The binder covers an exposed strand of the cobalamin biosynthesis protein CbiX from Ramlibacter, together with the helices and loops on either side. This surface offers backbone hydrogen-bonding groups and a small hydrophobic patch, with charged side chains around them.

Target sequence: MTRPAVILFGHGSRDPAWREPMDALALRISELSPDTAVICAFLELQAPDFAAAMTELARGGADRVTVLPMFLGVGKHARKDLPRLVEAARVAHPGVSVHLLPSVGERADVLDLLANAVLQADP

Starting design, a minibinder of 71 residues: GEEVDIRLSEDIYLRFSFYHDVLRGRDVYYPLAARVRKEGGRIRAIGYYRYIELSREDFYRLLEELRRLAQ

Structure prediction before any mutation:
């Protein structure tokens, strides 16, 4: 029996309001899949960080964690730091499978949605 | 971190997990709160984790009060 969880992963900001769209997405995910645990985590400047989020989810019984990086622009930190953090989490939590998705800015379905929204293309 | 579970119904609890981190020299005190289902000795967190950043004073006060309530 799978106990799924989601980490929405952002870079973080000194402005506490920067997390608000991620919180809104987390809420929407939990409404669409009520038995899925969802947590927002950050690379720096905001808590929780990735390791703390993984610890909390593992203690909460998750055995499959999907990670969605919430990046439009993909910089050096996102390309190197996040895969390293994911691998560290796999080592620290061997009973949890960790699935790292492409960032939102790299996803064709997201780009198509945004392009259609701007152009008002027929859905 | 320290955790306290407050019963909401037969198998559903509200879990508060208390963390203290240092970010670039700044202390950050925060509970993470989510519902957990406890059935047959198994625990499963469900739904969206709430992030609640607090002052150091309010953090320990909340922890203490929740511990009393959970007894």
């Amino acid at each position: 029996m799978t106990r799924p969880a989601v980490i929405l992963f952002g870079h973080g900001s000194r402005d506490p309001a920067w997390r608000e769209p991620m919180d809104a997405l987390a809420l929407r995910i939990s409404e669409l899949s009520p038995d899925t645990a969802v947590i927002c985590a950050f690379l720096e400047l905001q808590a929780p960080d990735f390791a703390a989020a993984m610890t909390e989810l593992a203690r909460g019984g998750a055995d499959r964690v999907t990670v969605l990086p919430m990046f439009l622009g993909v910089g050096k930190h996102a390309r190197k730091d996040l895969p390293r953090l994911v691998e560290a989490a796999r080592v620290a939590h061997p009973g949890v499978s960790v699935h790292l998705l492409p960032s939102v800015g790299e996803r064709a379905d997201v780009l198509d949605l945004l392009a259609n929204a701007v152009l008002q293309a027929d859905p | 971190g320290e955790e306290v579970d407050i019963r909401l119904s037969e198998d559903i609890y509200l879990r508060f997990s208390f963390y203290h981190d240092v970010l670039r020299g700044r202390d950050v005190y925060y509970p993470l709160a989510a519902r957990v289902r406890k059935e047959g000795g198994r625990i499963r967190a469900i739904g969206y984790y709430r992030y609640i950043e607090l002052s150091r004073e309010d953090f320990y006060r909340l922890l203490e009060e929740l511990r009393r309530l959970a007894q």

All structures and outcomes here are computed predictions, and none has been checked by experiment.

In the starting model, binder A45, G47 and Y49 form backbone-to-backbone hydrogen bonds with target G60, T36 and V38. The Y49 side chain lies against target V38, I39, E56 and L57, while binder S17 and Y19 hydrogen-bond to that same E56. Each trial makes replacements in the working design, the best binder so far.

Trial 1, R26->L + I43->T + G47->Q, is predicted to be strongly deleterious. No reliable complex emerges, so only the old contacts can be examined. Binder R26 and I43 are peripheral, whereas G47 bonds to the backbone of target T36 and V38. A side chain may obstruct that close approach, although the glutamine is not tested alone.

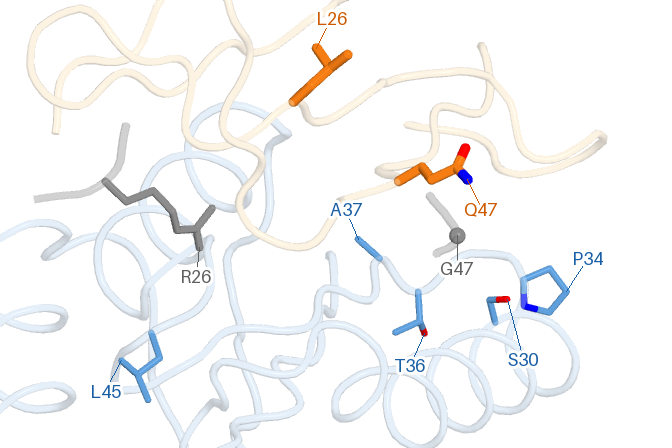
G47->Q and R26->L overlaid on the earlier pose near target T36, A37 and L45, with old side chains gray, new ones orange and target residues blue. Here and below, any dashes link polar atoms that lie close in one sampled model; the text goes by what most predictions agree on, which may be fewer bonds.

In trial 2, R24->D + A45->P + I46->A, the modelled interface deteriorates sharply, leaving the binder's placement uncertain. Aspartate reverses the charge that pairs with target E44, and alanine shortens a side chain resting on target D35. Proline lacks an amide hydrogen and may disturb the backbone pairing with target G60. Any of these could contribute.

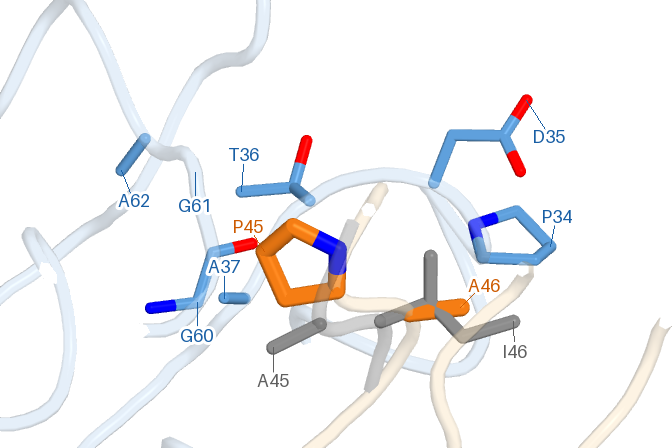
A45->P and I46->A beside target D35, T36 and G60.

With L32->D + R42->T + Y48->W, trial 3 is expected to give a much weaker binder, and it has no dependable pose. Binder L32 lies against target P48 and E56, where an aspartate would plausibly be repelled. Tryptophan might also crowd target D23, A26 and L27. Removing the positive charge near target R3 does not rescue the combination.

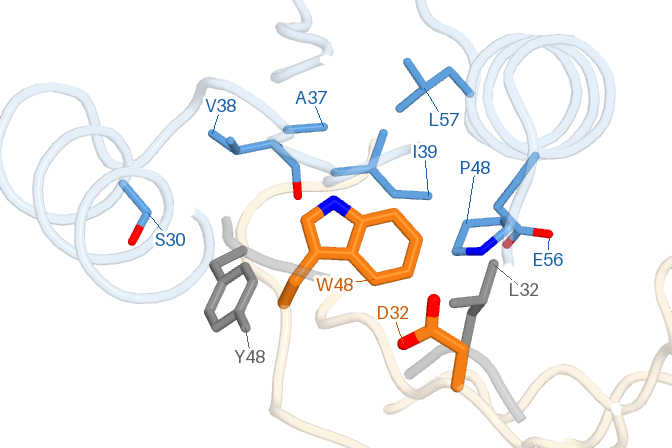
Y48->W and L32->D overlaid on the earlier pose near target S30, V38, P48 and E56.

Trial 4 makes G1->L + L23->R + Y49->K, and the prediction is strongly deleterious, with no settled complex. Binder G1 bonds to target R59 through its backbone, which leucine could also do. Likelier causes are the charges replacing L23, beside target Q46 and A47, and the Y49 ring on the hydrophobic patch.

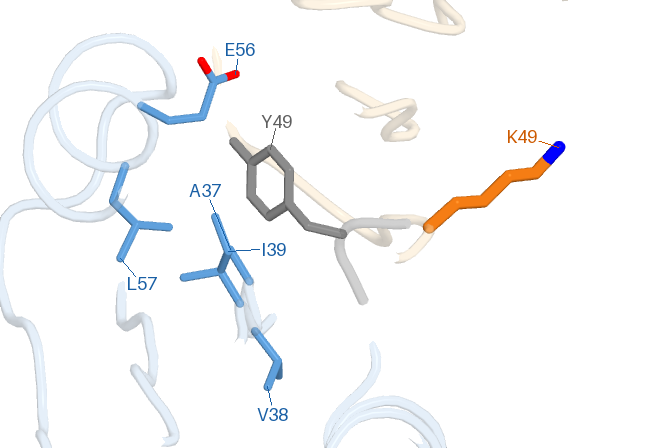
Y49->K overlaid on the earlier pose among target V38, I39, E56 and L57.

E3->D + R15->K + Y49->N, in trial 5, makes the modelled interface deteriorate greatly, and the binder cannot be placed reliably. The first two replacements preserve charge at positions that only graze the target. Suspicion therefore falls on asparagine, which is probably too small and polar to cover target I39 and L57 as tyrosine does.

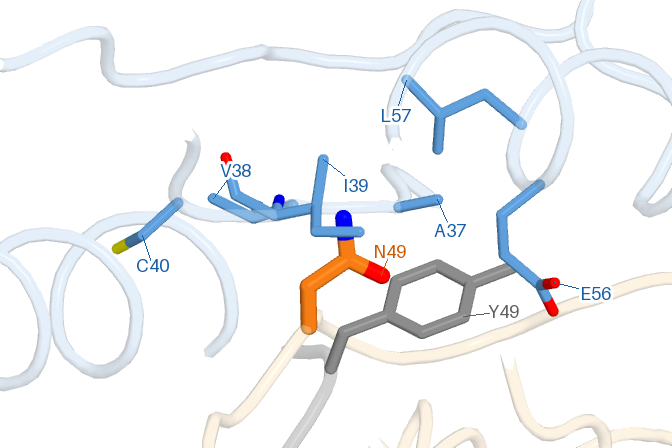
Y49->N overlaid on the earlier pose near target V38, I39 and L57.

Trial 6, R37->K + Y49->R + R50->M, is expected to yield a far weaker binder, again without a trustworthy pose. Lysine could in principle retain the salt bridge to target D35, and binder R50 has no persistent contact to lose. Loss of the Y49 ring is the most plausible cause.

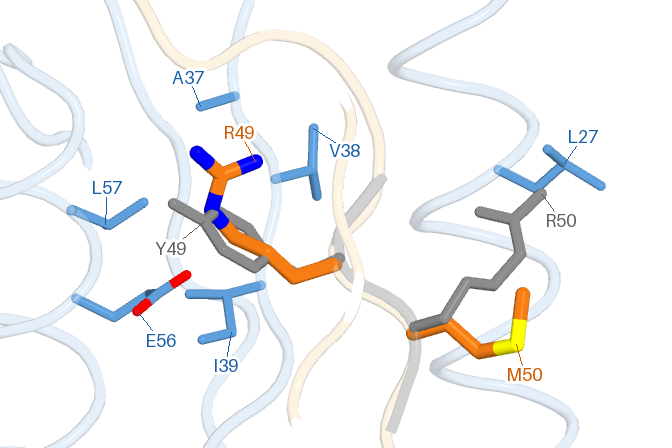
Y49->R and R50->M with target L27, I39, E56 and L57.

In trial 7, L23->I + P31->Y, the modelled interface improves. Isoleucine keeps the leucine's contacts with target Q46 and A47 and also reaches L45, suggesting that its branching fits this loop better. Binder position 31 has no steady contact before or after, though an indirect effect is possible. Both replacements enter the working design.

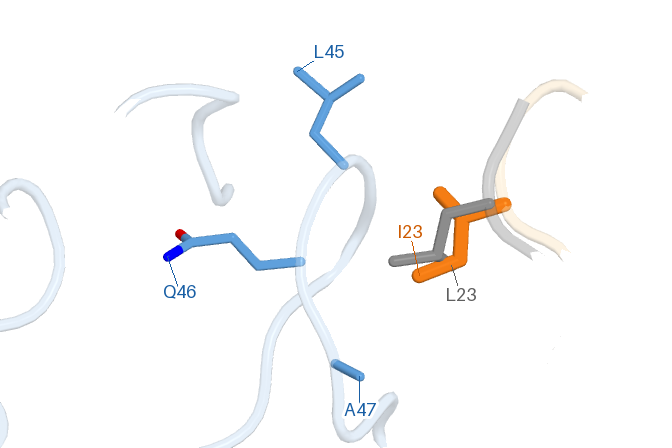
L23->I against target L45, Q46 and A47.

Trial 8, Y19->H + R42->E + L66->Y, is predicted to be beneficial. Histidine preserves the hydrogen bond to target E56. Glutamate removes a positive charge from beside target R3, which may relieve repulsion even though it forms no steady contact here. Binder position 66 stays off the interface. All three are carried forward, with their separate contributions unknown.

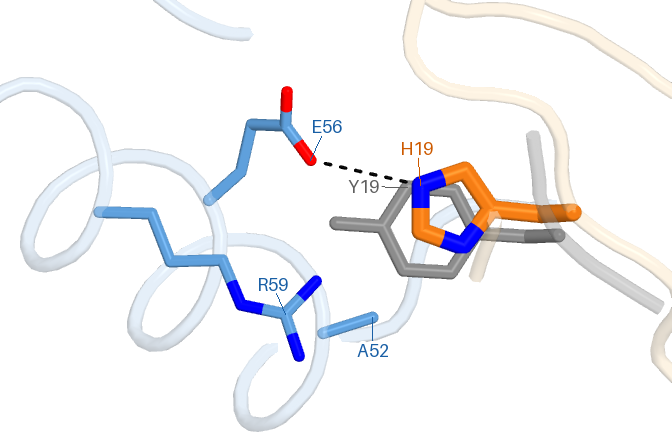
Y19->H near target A52, E56 and R59.

For trial 9, L32->I + R44->K + G47->S, the expectation is a much weaker binder, with no reliable placement. The replacements look mild, but they reshape side chains touching target P48, E56 and R3, and add one where glycine meets the target strand. Even serine may be too large there.

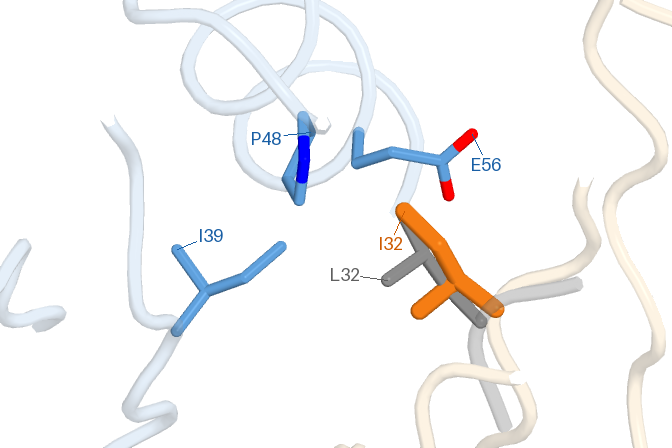
L32->I beside target I39, P48 and E56.

Trial 10 introduces E3->N + S17->R, and the modelled interface deteriorates. Asparagine removes a negative charge near target E56. Arginine exchanges the serine's hydrogen bond to E56 for a salt bridge and packing, but also lies against the positive target R59. Binder R15 loses its bond to the R59 backbone. These mixed changes do not clearly explain the decline.

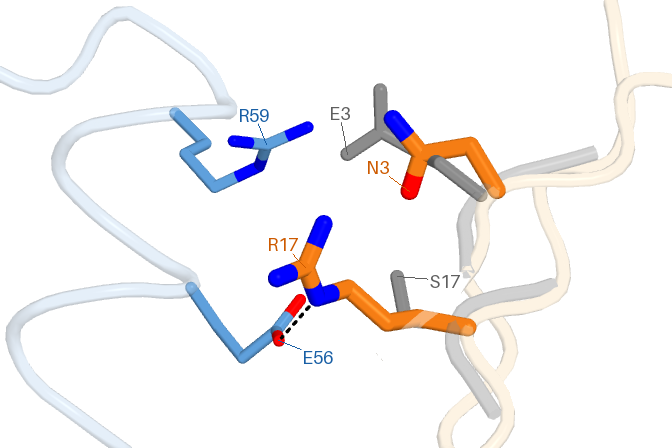
S17->R and E3->N with target E56 and R59.

R15->K + A45->L + Y48->F is predicted to be neutral in trial 11. Phenylalanine touches target D23 and L27 as well as A26, and leucine keeps the backbone bond to target G60. Lysine trades the bond to target R59 for a salt bridge with E56, while binder S17 and H19 lose their bonds to that glutamate and Y30 gains one. Gains and losses may cancel, and the working design is unchanged.

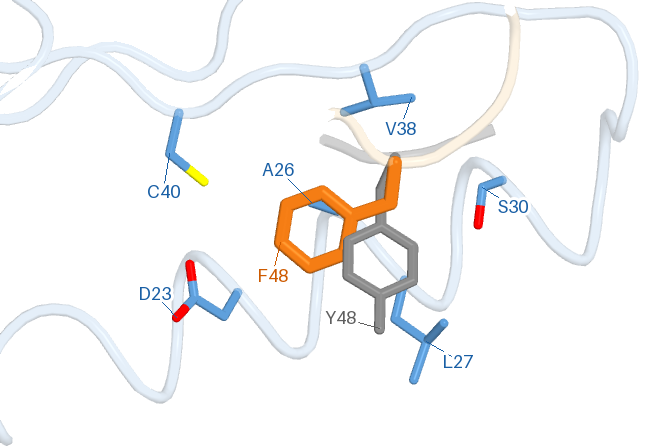
Y48->F beside target D23, A26 and L27.

Trial 12, I23->L + Y30->I + A45->N, is predicted to be highly deleterious and gives no credible pose. It undoes the isoleucine that reaches target L45, removes a ring from target A47 and P48, and puts a polar group by target G60. Poorer packing along the target loop is one possible explanation.

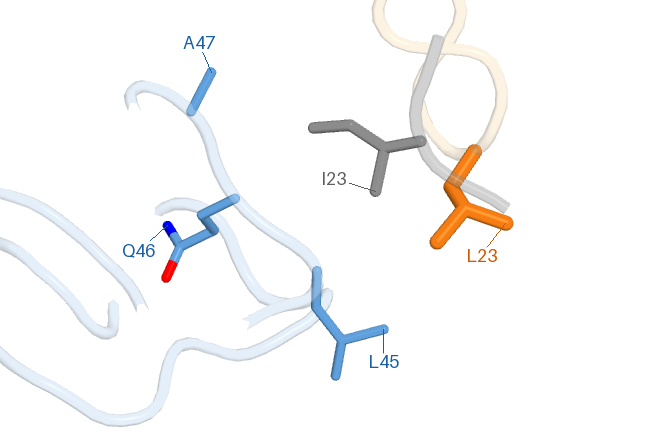
I23->L overlaid on the earlier pose at target L45, Q46 and A47.

With H19->F + Y49->K in trial 13, the modelled interface deteriorates severely. Phenylalanine touches target E56 but cannot hydrogen-bond to it. Lysine retains the backbone bond to target V38 and contact with I39 and L57, yet no longer rests on E56. Binder R15 also loses its bond to target R59. A flexible chain seems a poor substitute for the tyrosine ring, though either replacement could be costly.

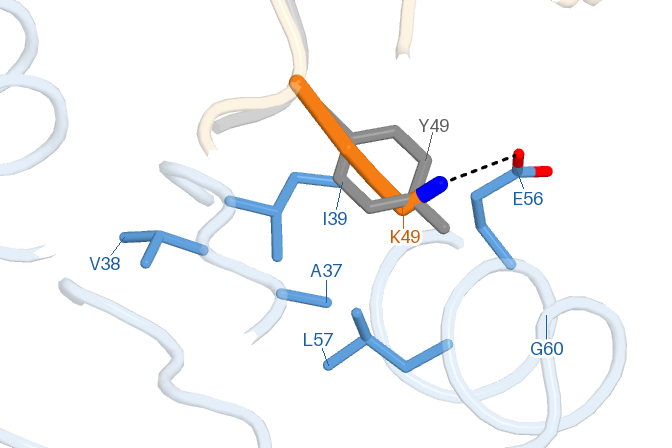
Y49->K among target V38, I39, E56 and L57.

Trial 14, A45->V + Y49->R, is expected to produce a weaker binder. Both positions keep their backbone bonds. Arginine gains a salt bridge and a hydrogen bond with target E56 but loses contact with L57, and binder R15 again lets go of target R59. The new polar contacts apparently fall short of replacing what is lost, although valine may share responsibility.

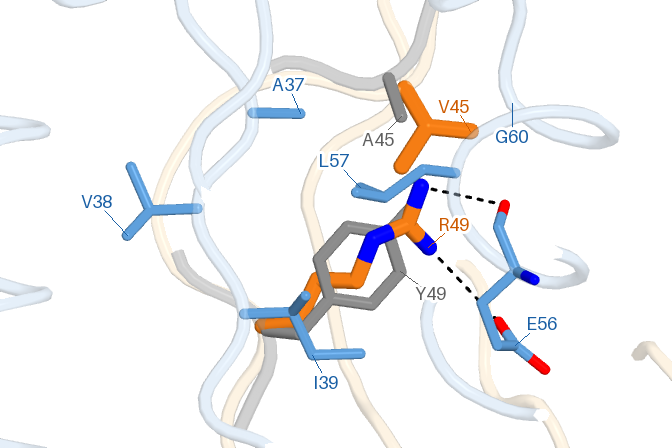
Y49->R and A45->V near target I39, E56, L57 and G60.

In trial 15, R24->T + Y30->H + Y49->N is predicted to be strongly deleterious. Threonine gives up the salt bridge to target E44 and contact with L45, and histidine loses the hold on target A47 and P48. Asparagine keeps target V38 and I39 but not E56 or L57. Binder S17 and H19 lose their hydrogen bonds too, so the damage is probably distributed.

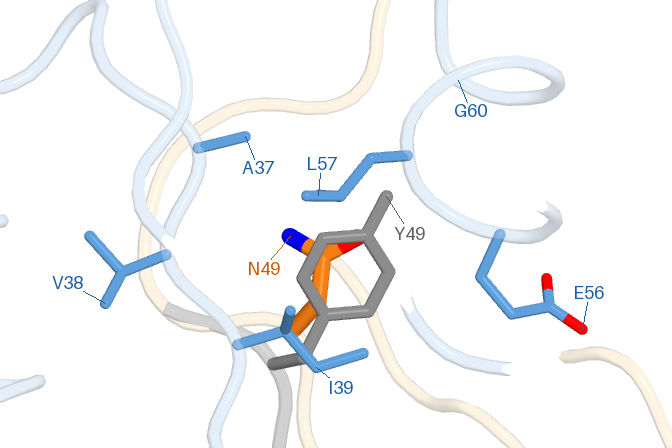
Y49->N with target V38, I39, E56 and L57.

Trial 16 brings S17->R + D21->T + A34->H, and the modelled interface improves. Arginine again replaces a hydrogen bond with a salt bridge to target E56 and lies against R59. Binder position 21 still only brushes target A47, and position 34 has no steady contact. Elsewhere, binder E42 pairs with target R3 and binder Y49 gains packing on target A37 and V38, although R15 loses its bond to the target backbone. Since S17->R also appears in trial 10, the accompanying replacements seem to matter. All three join the working design.

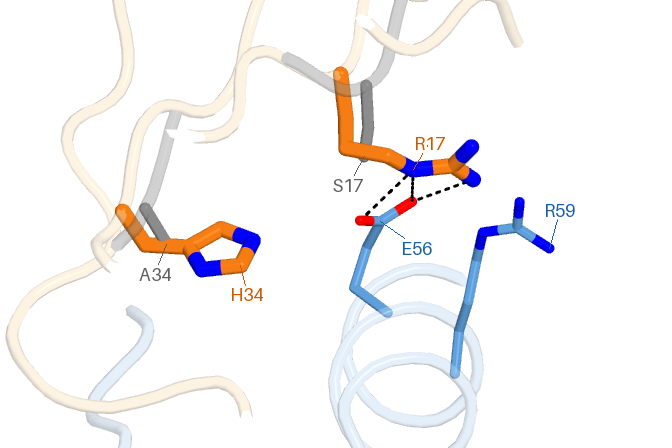
S17->R and A34->H with target E56 and R59.

E3->L + Y30->E + G47->N, in trial 17, is expected to make a far weaker binder, and its pose is unresolved. Leucine cannot keep the salt bridge that binder E3 now forms with target R59, and glutamate replaces the ring on target A47. Asparagine may hinder the backbone pairing, consistent with the other replacements of G47.

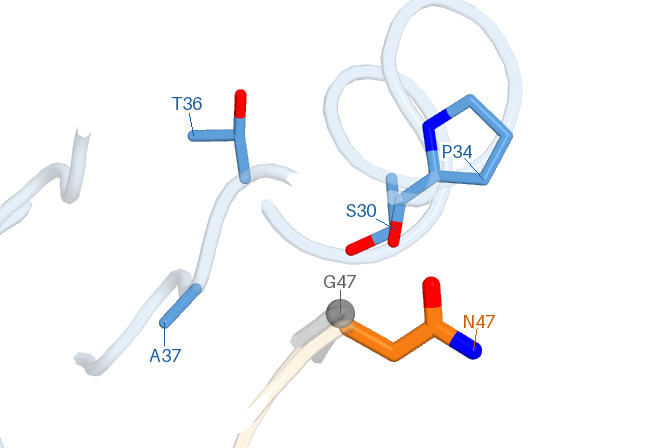
G47->N near target S30, P34, T36 and A37.

Trial 18, I43->S + R50->A + E57->R, leaves the modelled interface about as good as before and is not adopted. Binder position 43 only skims target G60 with either side chain, and positions 50 and 57 make no steady contact, which probably explains the tolerance.

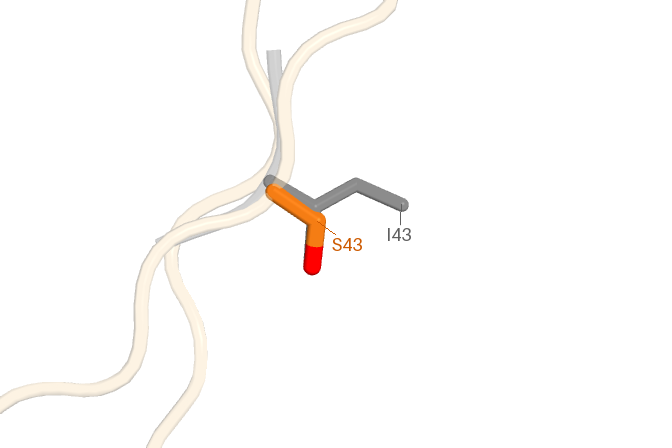
I43->S, with no target residue close enough to be drawn.

The best design overall comes from trial 16 and carries S17->R + Y19->H + D21->T + L23->I + P31->Y + A34->H + R42->E + L66->Y. Its interface is predicted with confidence and is far better than that of the starting model.

Final sequence: GEEVDIRLSEDIYLRFRFHHTVIRGRDVYYYLAHRVRKEGGEIRAIGYYRYIELSREDFYRLLEEYRRLAQ

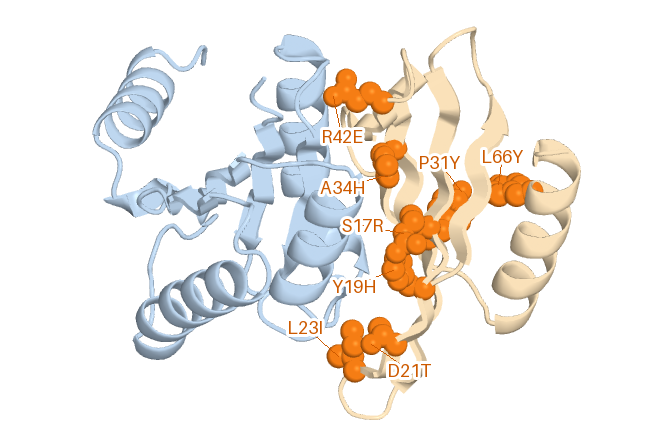
The final complex, with the target pale blue, the binder pale orange and side chains that differ from the start as orange spheres.

The predictions favor a binder whose positions 45, 47 and 49 pair with the backbone of target G60, T36 and V38. They favor glycine at 47 and tyrosine at 49, where the ring covers target I39 and L57. Every trial replacing either fares worse, although none changes them alone. Binder position 48 accommodates tyrosine or phenylalanine against the target helix, and position 45 accommodates alanine or leucine. The target loop from L45 to P48 suits hydrophobic and aromatic cover, supplied by binder I23, Y30 and Y51.

Around this core, the models favor complementary polar groups: binder R17 and H19 at target E56, and binder E3, R24, R37 and E42 at target R59, E44, D35 and R3, respectively. As inferences from combined replacements, they argue against a side chain at binder position 47, charged or small polar residues at 49, proline at 45, loss of the ring at 30, and acidic residues at 24 or 32, which face target glutamates.